A nanobody against a cupin barrel protein from Eubacteriales

The nanobody covers a patch of strands and loops on its target, a Cupin 2 conserved barrel domain protein from Eubacteriales. The patch combines hydrophobic side chains and prolines with exposed backbone, an asparagine and lysines. Every structure and outcome here is computed, so each verdict reflects a prediction and not a laboratory measurement.

Target sequence: MSIDKWTKVNNELIGENADMFIISSENITVSKFEFRETIDLSTHSHKNEQTTIVVEGEMTIKFGTIEKKMSAGDACIIPANVPHCAKISKVPFKSYDIFHPIREDFTNKIGK

Starting nanobody: EVQLVESGGGLVQAGGSLRLSCVASGILLGRGSNAWYRQPPGNERDWVATIARELTIYADSVKGRFTVSRDNAKNTLYLQMNSLEPEDTATYYCWDSWEQIWGQGTLVTVSS

Co-folded model of the target and the binder:
Amino acid sequence: MSIDKWTKVNNELIGENADMFIISSENITVSKFEFRETIDLSTHSHKNEQTTIVVEGEMTIKFGTIEKKMSAGDACIIPANVPHCAKISKVPFKSYDIFHPIREDFTNKIGK
Amino acid sequence: EVQLVESGGGLVQAGGSLRLSCVASGILLGRGSNAWYRQPPGNERDWVATIARELTIYADSVKGRFTVSRDNAKNTLYLQMNSLEPEDTATYYCWDSWEQIWGQGTLVTVSS
């Protein structure tokens, strides 16, 4: 057993409003987000199923007809390829996103 | 051979109904999520509806008019479209999250 390192990556969706870190196996990617300011995150989609887990702060996530306000300890699953957006409404905000399959768009940014 | 084959498209007058089918072969639907998308003429492909286990979710533009369902015994995904409007004119595609594949599409034309 070894300890994997978080790698800081850039994500155009969050820009300079937050820090994003990833670790990735062959099957899943985990992203860690740390937001310092409230922000509206624009609608996007990806082929990957996403589980979002909130650690600190508050956000509202919206996908289709579903809207969920989330705080520490809350989680939701966004099915693959569903457009979603979010509003970070209470900072500091910290969360994890877990993706399957891996986010190759994120892993391609490692070392760049 | 793995494929998704849509059918049931056609010409319908505004206010009418159609039921689209998507038959999967070489894979089993229901291991992940399945979805309908549509591409209006000259536009990008838009998400319509997703079914994941018992969860169904819809784009705001079709809520209350469209119903997605899945019959795992027939390995078939359905889209029941009621109260059709000219803006619903598009090629409709089915999608499977497990294999990350698209069907070939079926054209729906709604005349005024």

Numbering runs sequentially along each chain, without an antibody scheme. At the start, the binder's W47, T50, A52, L55 and I57 cover a mostly nonpolar surface that includes the target's F63, I66, P79 and V82. Binder Y37 and W95 meet target N81, and binder Q100 reaches target K47. Each step mutates the template, meaning the best design so far.

The first step is W98V in CDR3, where the tryptophan has no lasting contact with the target. Predicted binding is much weaker, and the template stays. The variant finds no reliable docking position, a loss that the contacts do not explain.

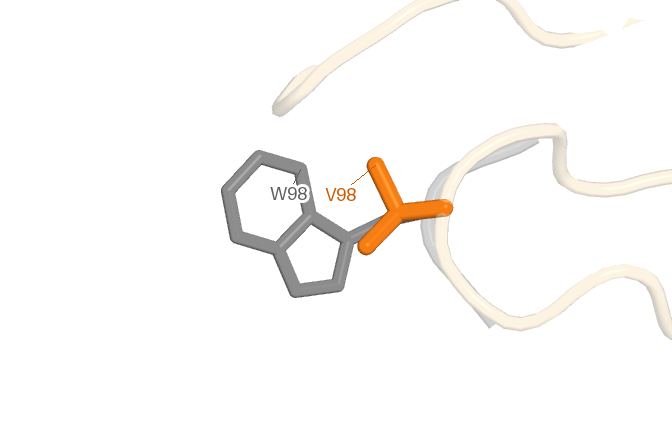
W98V, with no target residue near enough to draw; in the close-ups the old side chain is gray, the new one orange and target residues blue. In every panel, a dashed line is a polar contact in that particular model; the text follows the consensus of the predictions, so the two can differ.

E54T replaces a CDR2 glutamate that also makes no steady contact. The variant outperforms the template in silico and takes its place. The threonine does not engage the target either, but binder Y37 gains a further hydrogen bond to target N81, so the benefit may be indirect.

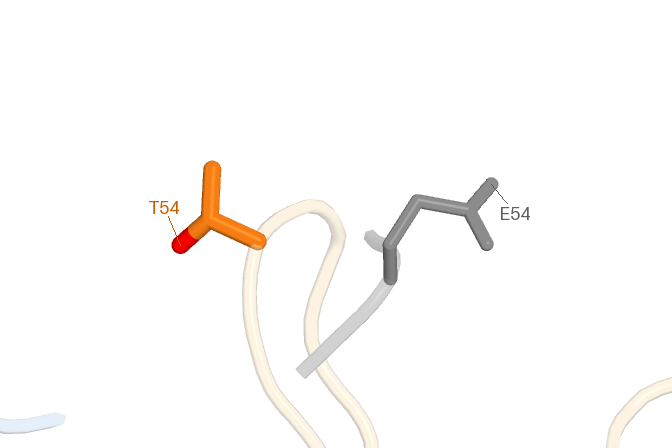
E54T, with no target residue near enough to draw.

I57V shortens a CDR2 side chain that rests against target F63 and I66. This design is predicted to bind more tightly and is carried forward. Valine keeps both contacts and adds target G64, perhaps because a smaller branched group lets the surfaces settle closer.

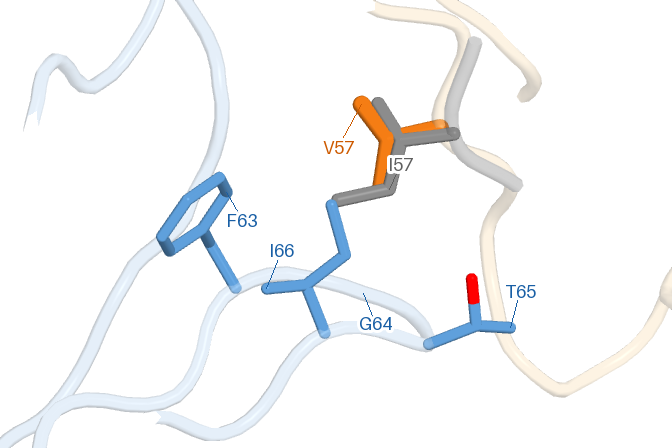
I57V with target F63, G64, T65 and I66.

S33A removes the hydroxyl from a CDR1 serine that only grazes target P79 and A80. It scores far below the template and is dropped. No dependable binding arrangement emerges, and such light contacts offer little explanation.

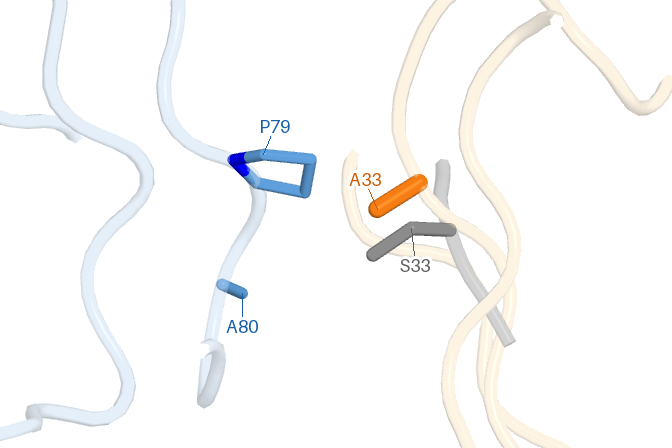
S33A with target P79 and A80.

S33K puts a long, positive side chain at the same spot beside target P79 and A80. Predicted binding is far weaker, again without a credible placement. There may be too little room for lysine so near the target loop.

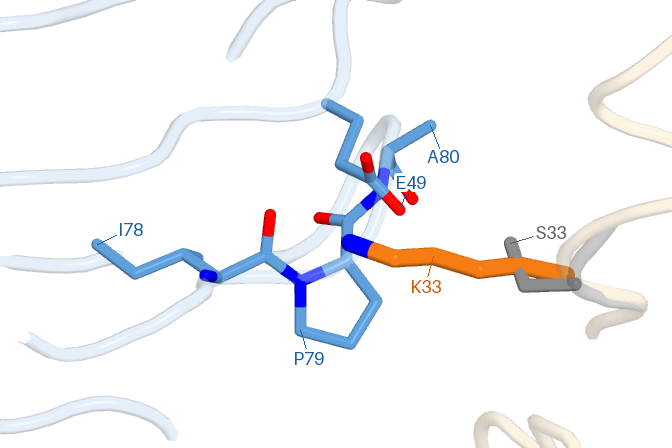
S33K with target E49, I78, P79 and A80.

The next step combines S33G, L55N and Y58R. Besides the serine, it replaces a CDR2 leucine now lying on target P79 and a tyrosine whose backbone hydrogen-bonds to that of target T65. The variant underperforms badly in silico and cannot be docked with confidence. A polar asparagine may suit the proline surface poorly, but the three effects cannot be separated.

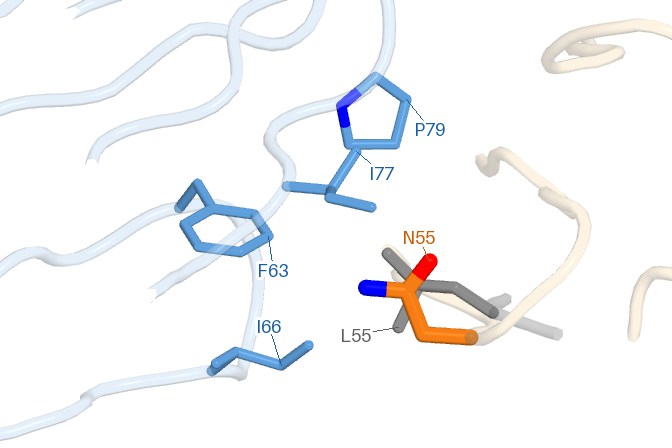
L55N with target F63, I66, I77 and P79.

L55M, Y58F and S97D change the same leucine and tyrosine, along with a CDR3 serine that brushes target A80. Together they score below the template and are discarded. Methionine touches target F63 and P79, aspartate rests on A80, and phenylalanine preserves the backbone bond to T65. However, binder Y37 loses a hydrogen bond to target N81, and binder Q100 loses its bond to the K47 backbone. These losses may outweigh the added packing.

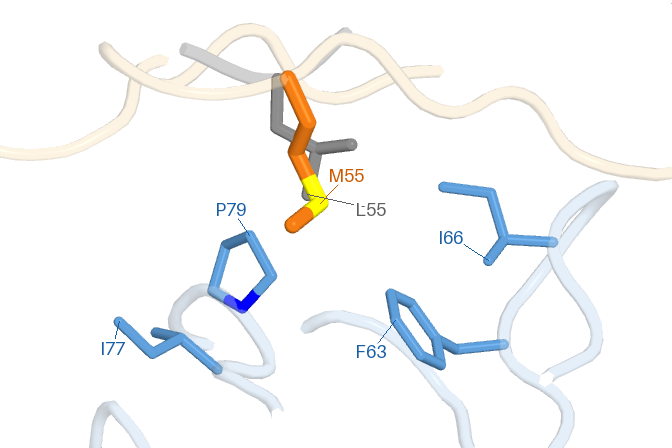
L55M with target F63, I66, I77 and P79.

A52T, T56L and Q100D come next. Neither CDR2 residue contacts the target steadily in this template, while the CDR3 glutamine lies against target K47 and hydrogen-bonds to its backbone. Predicted binding is stronger, and all three mutations join the template. Aspartate trades the backbone bond for a salt bridge with K47, and T52 settles on target P79. Binder L56 makes no stable contact, and V57 loses target G64. Charge pairing and fuller coverage of the proline are both plausible causes, though neither is tested alone.

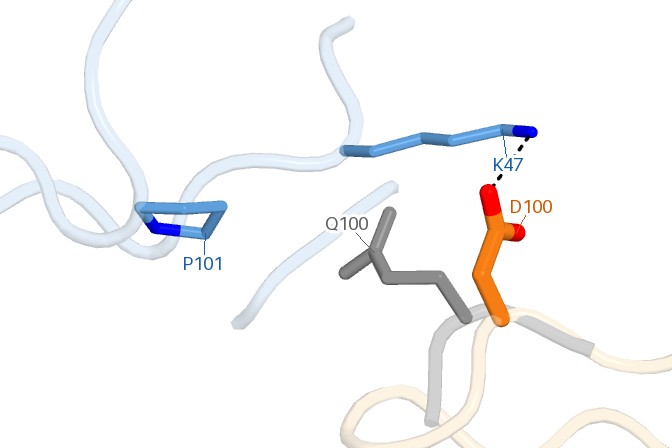
Q100D with target K47 and P101.

T50V, T52V and V57N alter three CDR2 residues. Both threonines touch target P79, T50 also meets V82, and the valine sits on F63 and I66. The design is predicted to bind far more weakly and is set aside, with no convincing complex. Placing an amide against hydrophobic side chains could be costly, as could removing two hydroxyls.

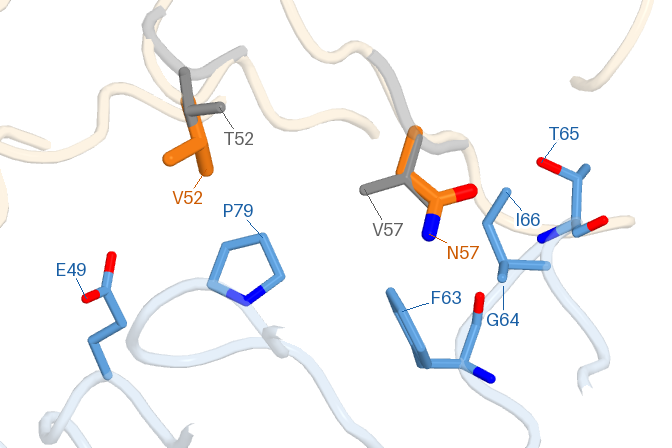
V57N and T52V with target E49, F63, G64, T65, I66 and P79.

L55I moves the branch point of the leucine on target P79. The variant scores level with the template, which is retained. Isoleucine keeps P79 and adds target I77, suggesting that either hydrophobic shape serves.

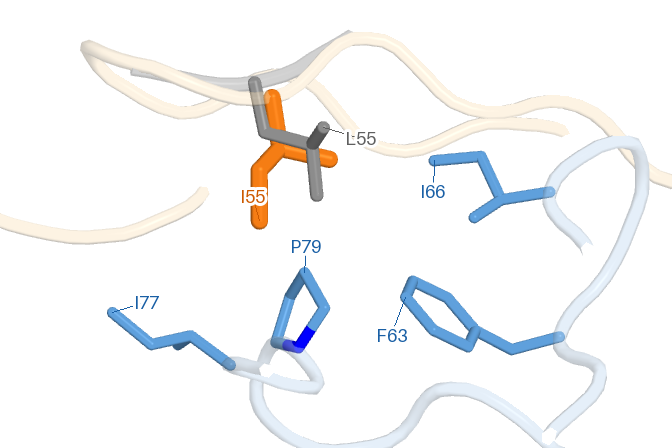
L55I with target F63, I66, I77 and P79.

S33A returns on the current template, where the serine still skims target P79 and A80. Predicted binding is essentially unchanged, and serine stays. Alanine keeps only a light touch on P79. The hydroxyl thus appears dispensable here, although the same mutation was very costly earlier, perhaps because that interface had less support elsewhere.

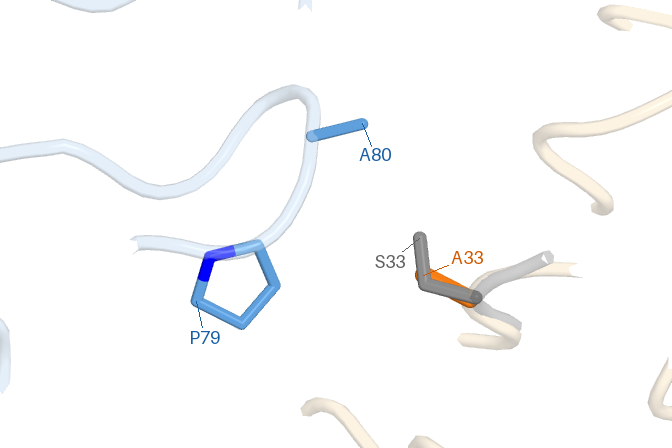
S33A with target P79 and A80.

W98V is also repeated, with the tryptophan still free of steady contacts. This time the variant performs about as well as the template in silico, without replacing it. Valine makes no lasting contact, while binder V57 regains target G64. As with S33A, the effect seems to depend on the surrounding sequence.

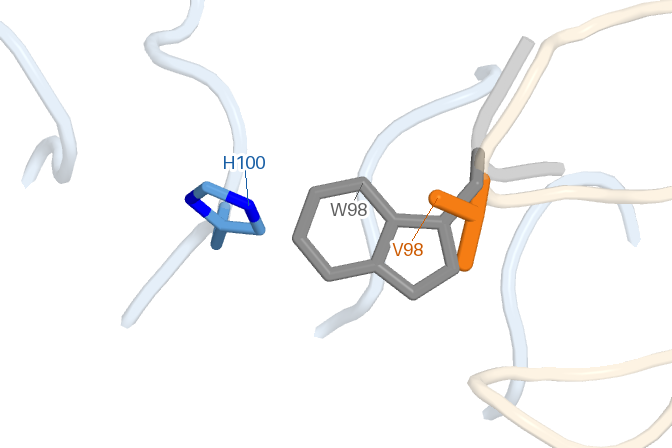
W98V with target H100.

G30I in CDR1, T54E and W98R all change residues without a steady hold on the target. The combination scores far below the template and yields no trustworthy placement. T54E undoes an earlier gain, and losing glycine may restrict CDR1, but the contacts do not identify a cause.

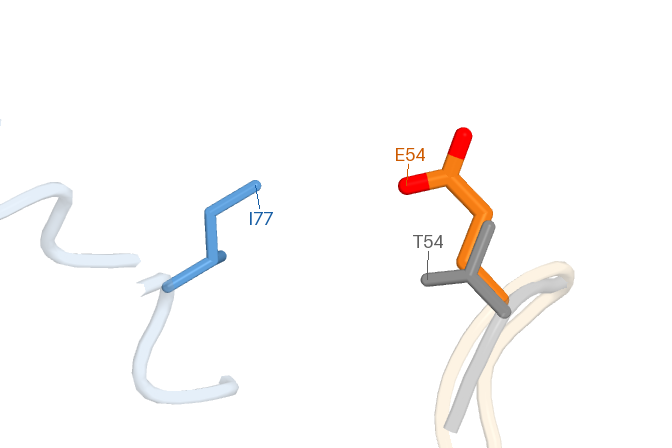
T54E with target I77.

T50S removes a methyl group from the threonine that lies on target P79 and V82. Predicted binding barely moves, and the template keeps threonine. Serine only brushes V82, so this bit of packing seems expendable when its neighbors are intact.

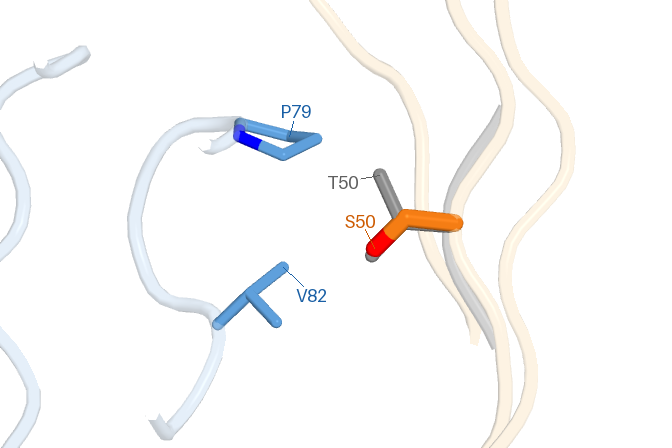
T50S with target P79 and V82.

L56T, V57F and W98F change two residues without stable contacts and the valine on target F63 and I66. The variant is predicted to bind much more weakly, and its position on the target is unresolved. Phenylalanine may be too bulky where valine outperformed isoleucine, although the other mutations could contribute.

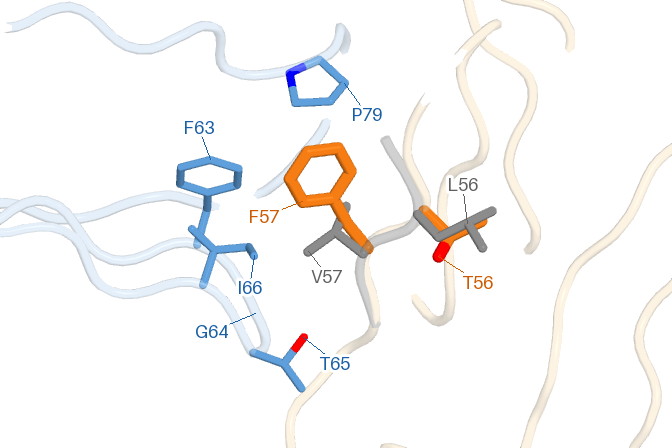
V57F and L56T with target F63, G64, T65, I66 and P79.

T50S, T52A and W95Y replace the two threonines on target P79 and the CDR3 tryptophan that covers target A80 and N81. This design falls far below the template in silico. Alanine still touches P79, serine grazes V82, and tyrosine hydrogen-bonds to N81 but leaves A80. Binder Y37 loses its packing and a hydrogen bond at N81, and D100 no longer rests on target K47. Since T50S alone is neutral, the damage probably involves W95Y, T52A or the combination.

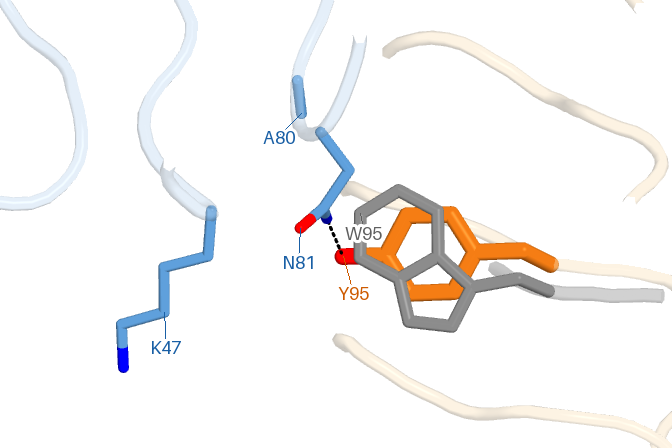
W95Y with target K47, A80 and N81.

S33D introduces a negative charge at the serine next to target P79 and A80. Predicted binding is far weaker, and the template stands. The aspartate lies near target E49, where like charges probably repel. Binder V57 regains target G64, but Y37 again loses packing and a hydrogen bond at N81, and D100 loses its packing on K47.

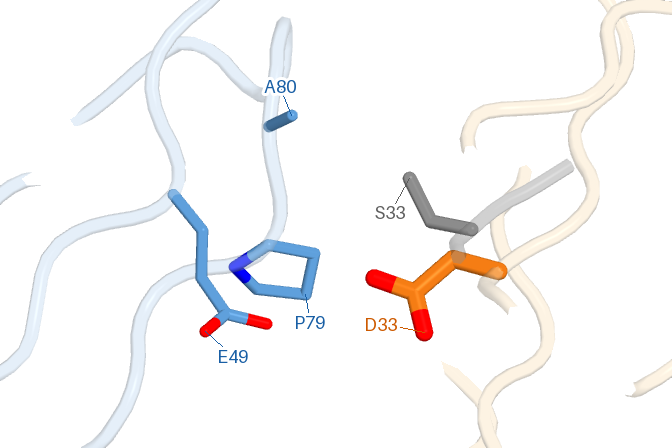
S33D with target E49, P79 and A80.

The best design overall carries A52T, E54T, T56L, I57V and Q100D. It scores far above the starting nanobody, and its modelled interface is moderately confident.

Final nanobody: EVQLVESGGGLVQAGGSLRLSCVASGILLGRGSNAWYRQPPGNERDWVATITRTLLVYADSVKGRFTVSRDNAKNTLYLQMNSLEPEDTATYYCWDSWEDIWGQGTLVTVSS

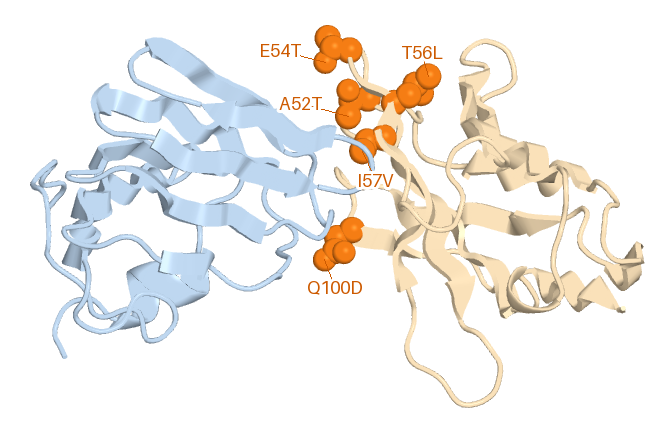
The final complex, with the target pale blue, the binder pale orange and side chains that differ from the start as orange spheres.

The predictions favor compact side chains over the target's nonpolar patch: valine at binder position 57 against F63 and I66, leucine or isoleucine at 55 on P79, threonine or serine at 50, and threonine at 52. The framework completes this face, with binder W47 on target G64, V82 and P83, and binder K63 on T65, whose backbone pairs with binder Y58. The favored designs keep the aromatic Y37 and W95 around target N81. In the best one, binder D100 and D60 form salt bridges with target K47 and K62, although neither bridge is tested in isolation.

The predictions also favor a small, uncharged residue at binder position 33, most reliably serine, and threonine over glutamate at 54. Lysine and aspartate at 33 are best avoided. Polar or bulky replacements at 57, asparagine at 55 and tyrosine at 95 are suspect, though they appear only in combinations. Even a position without steady contacts, such as 98, can matter in one template and be tolerant in another.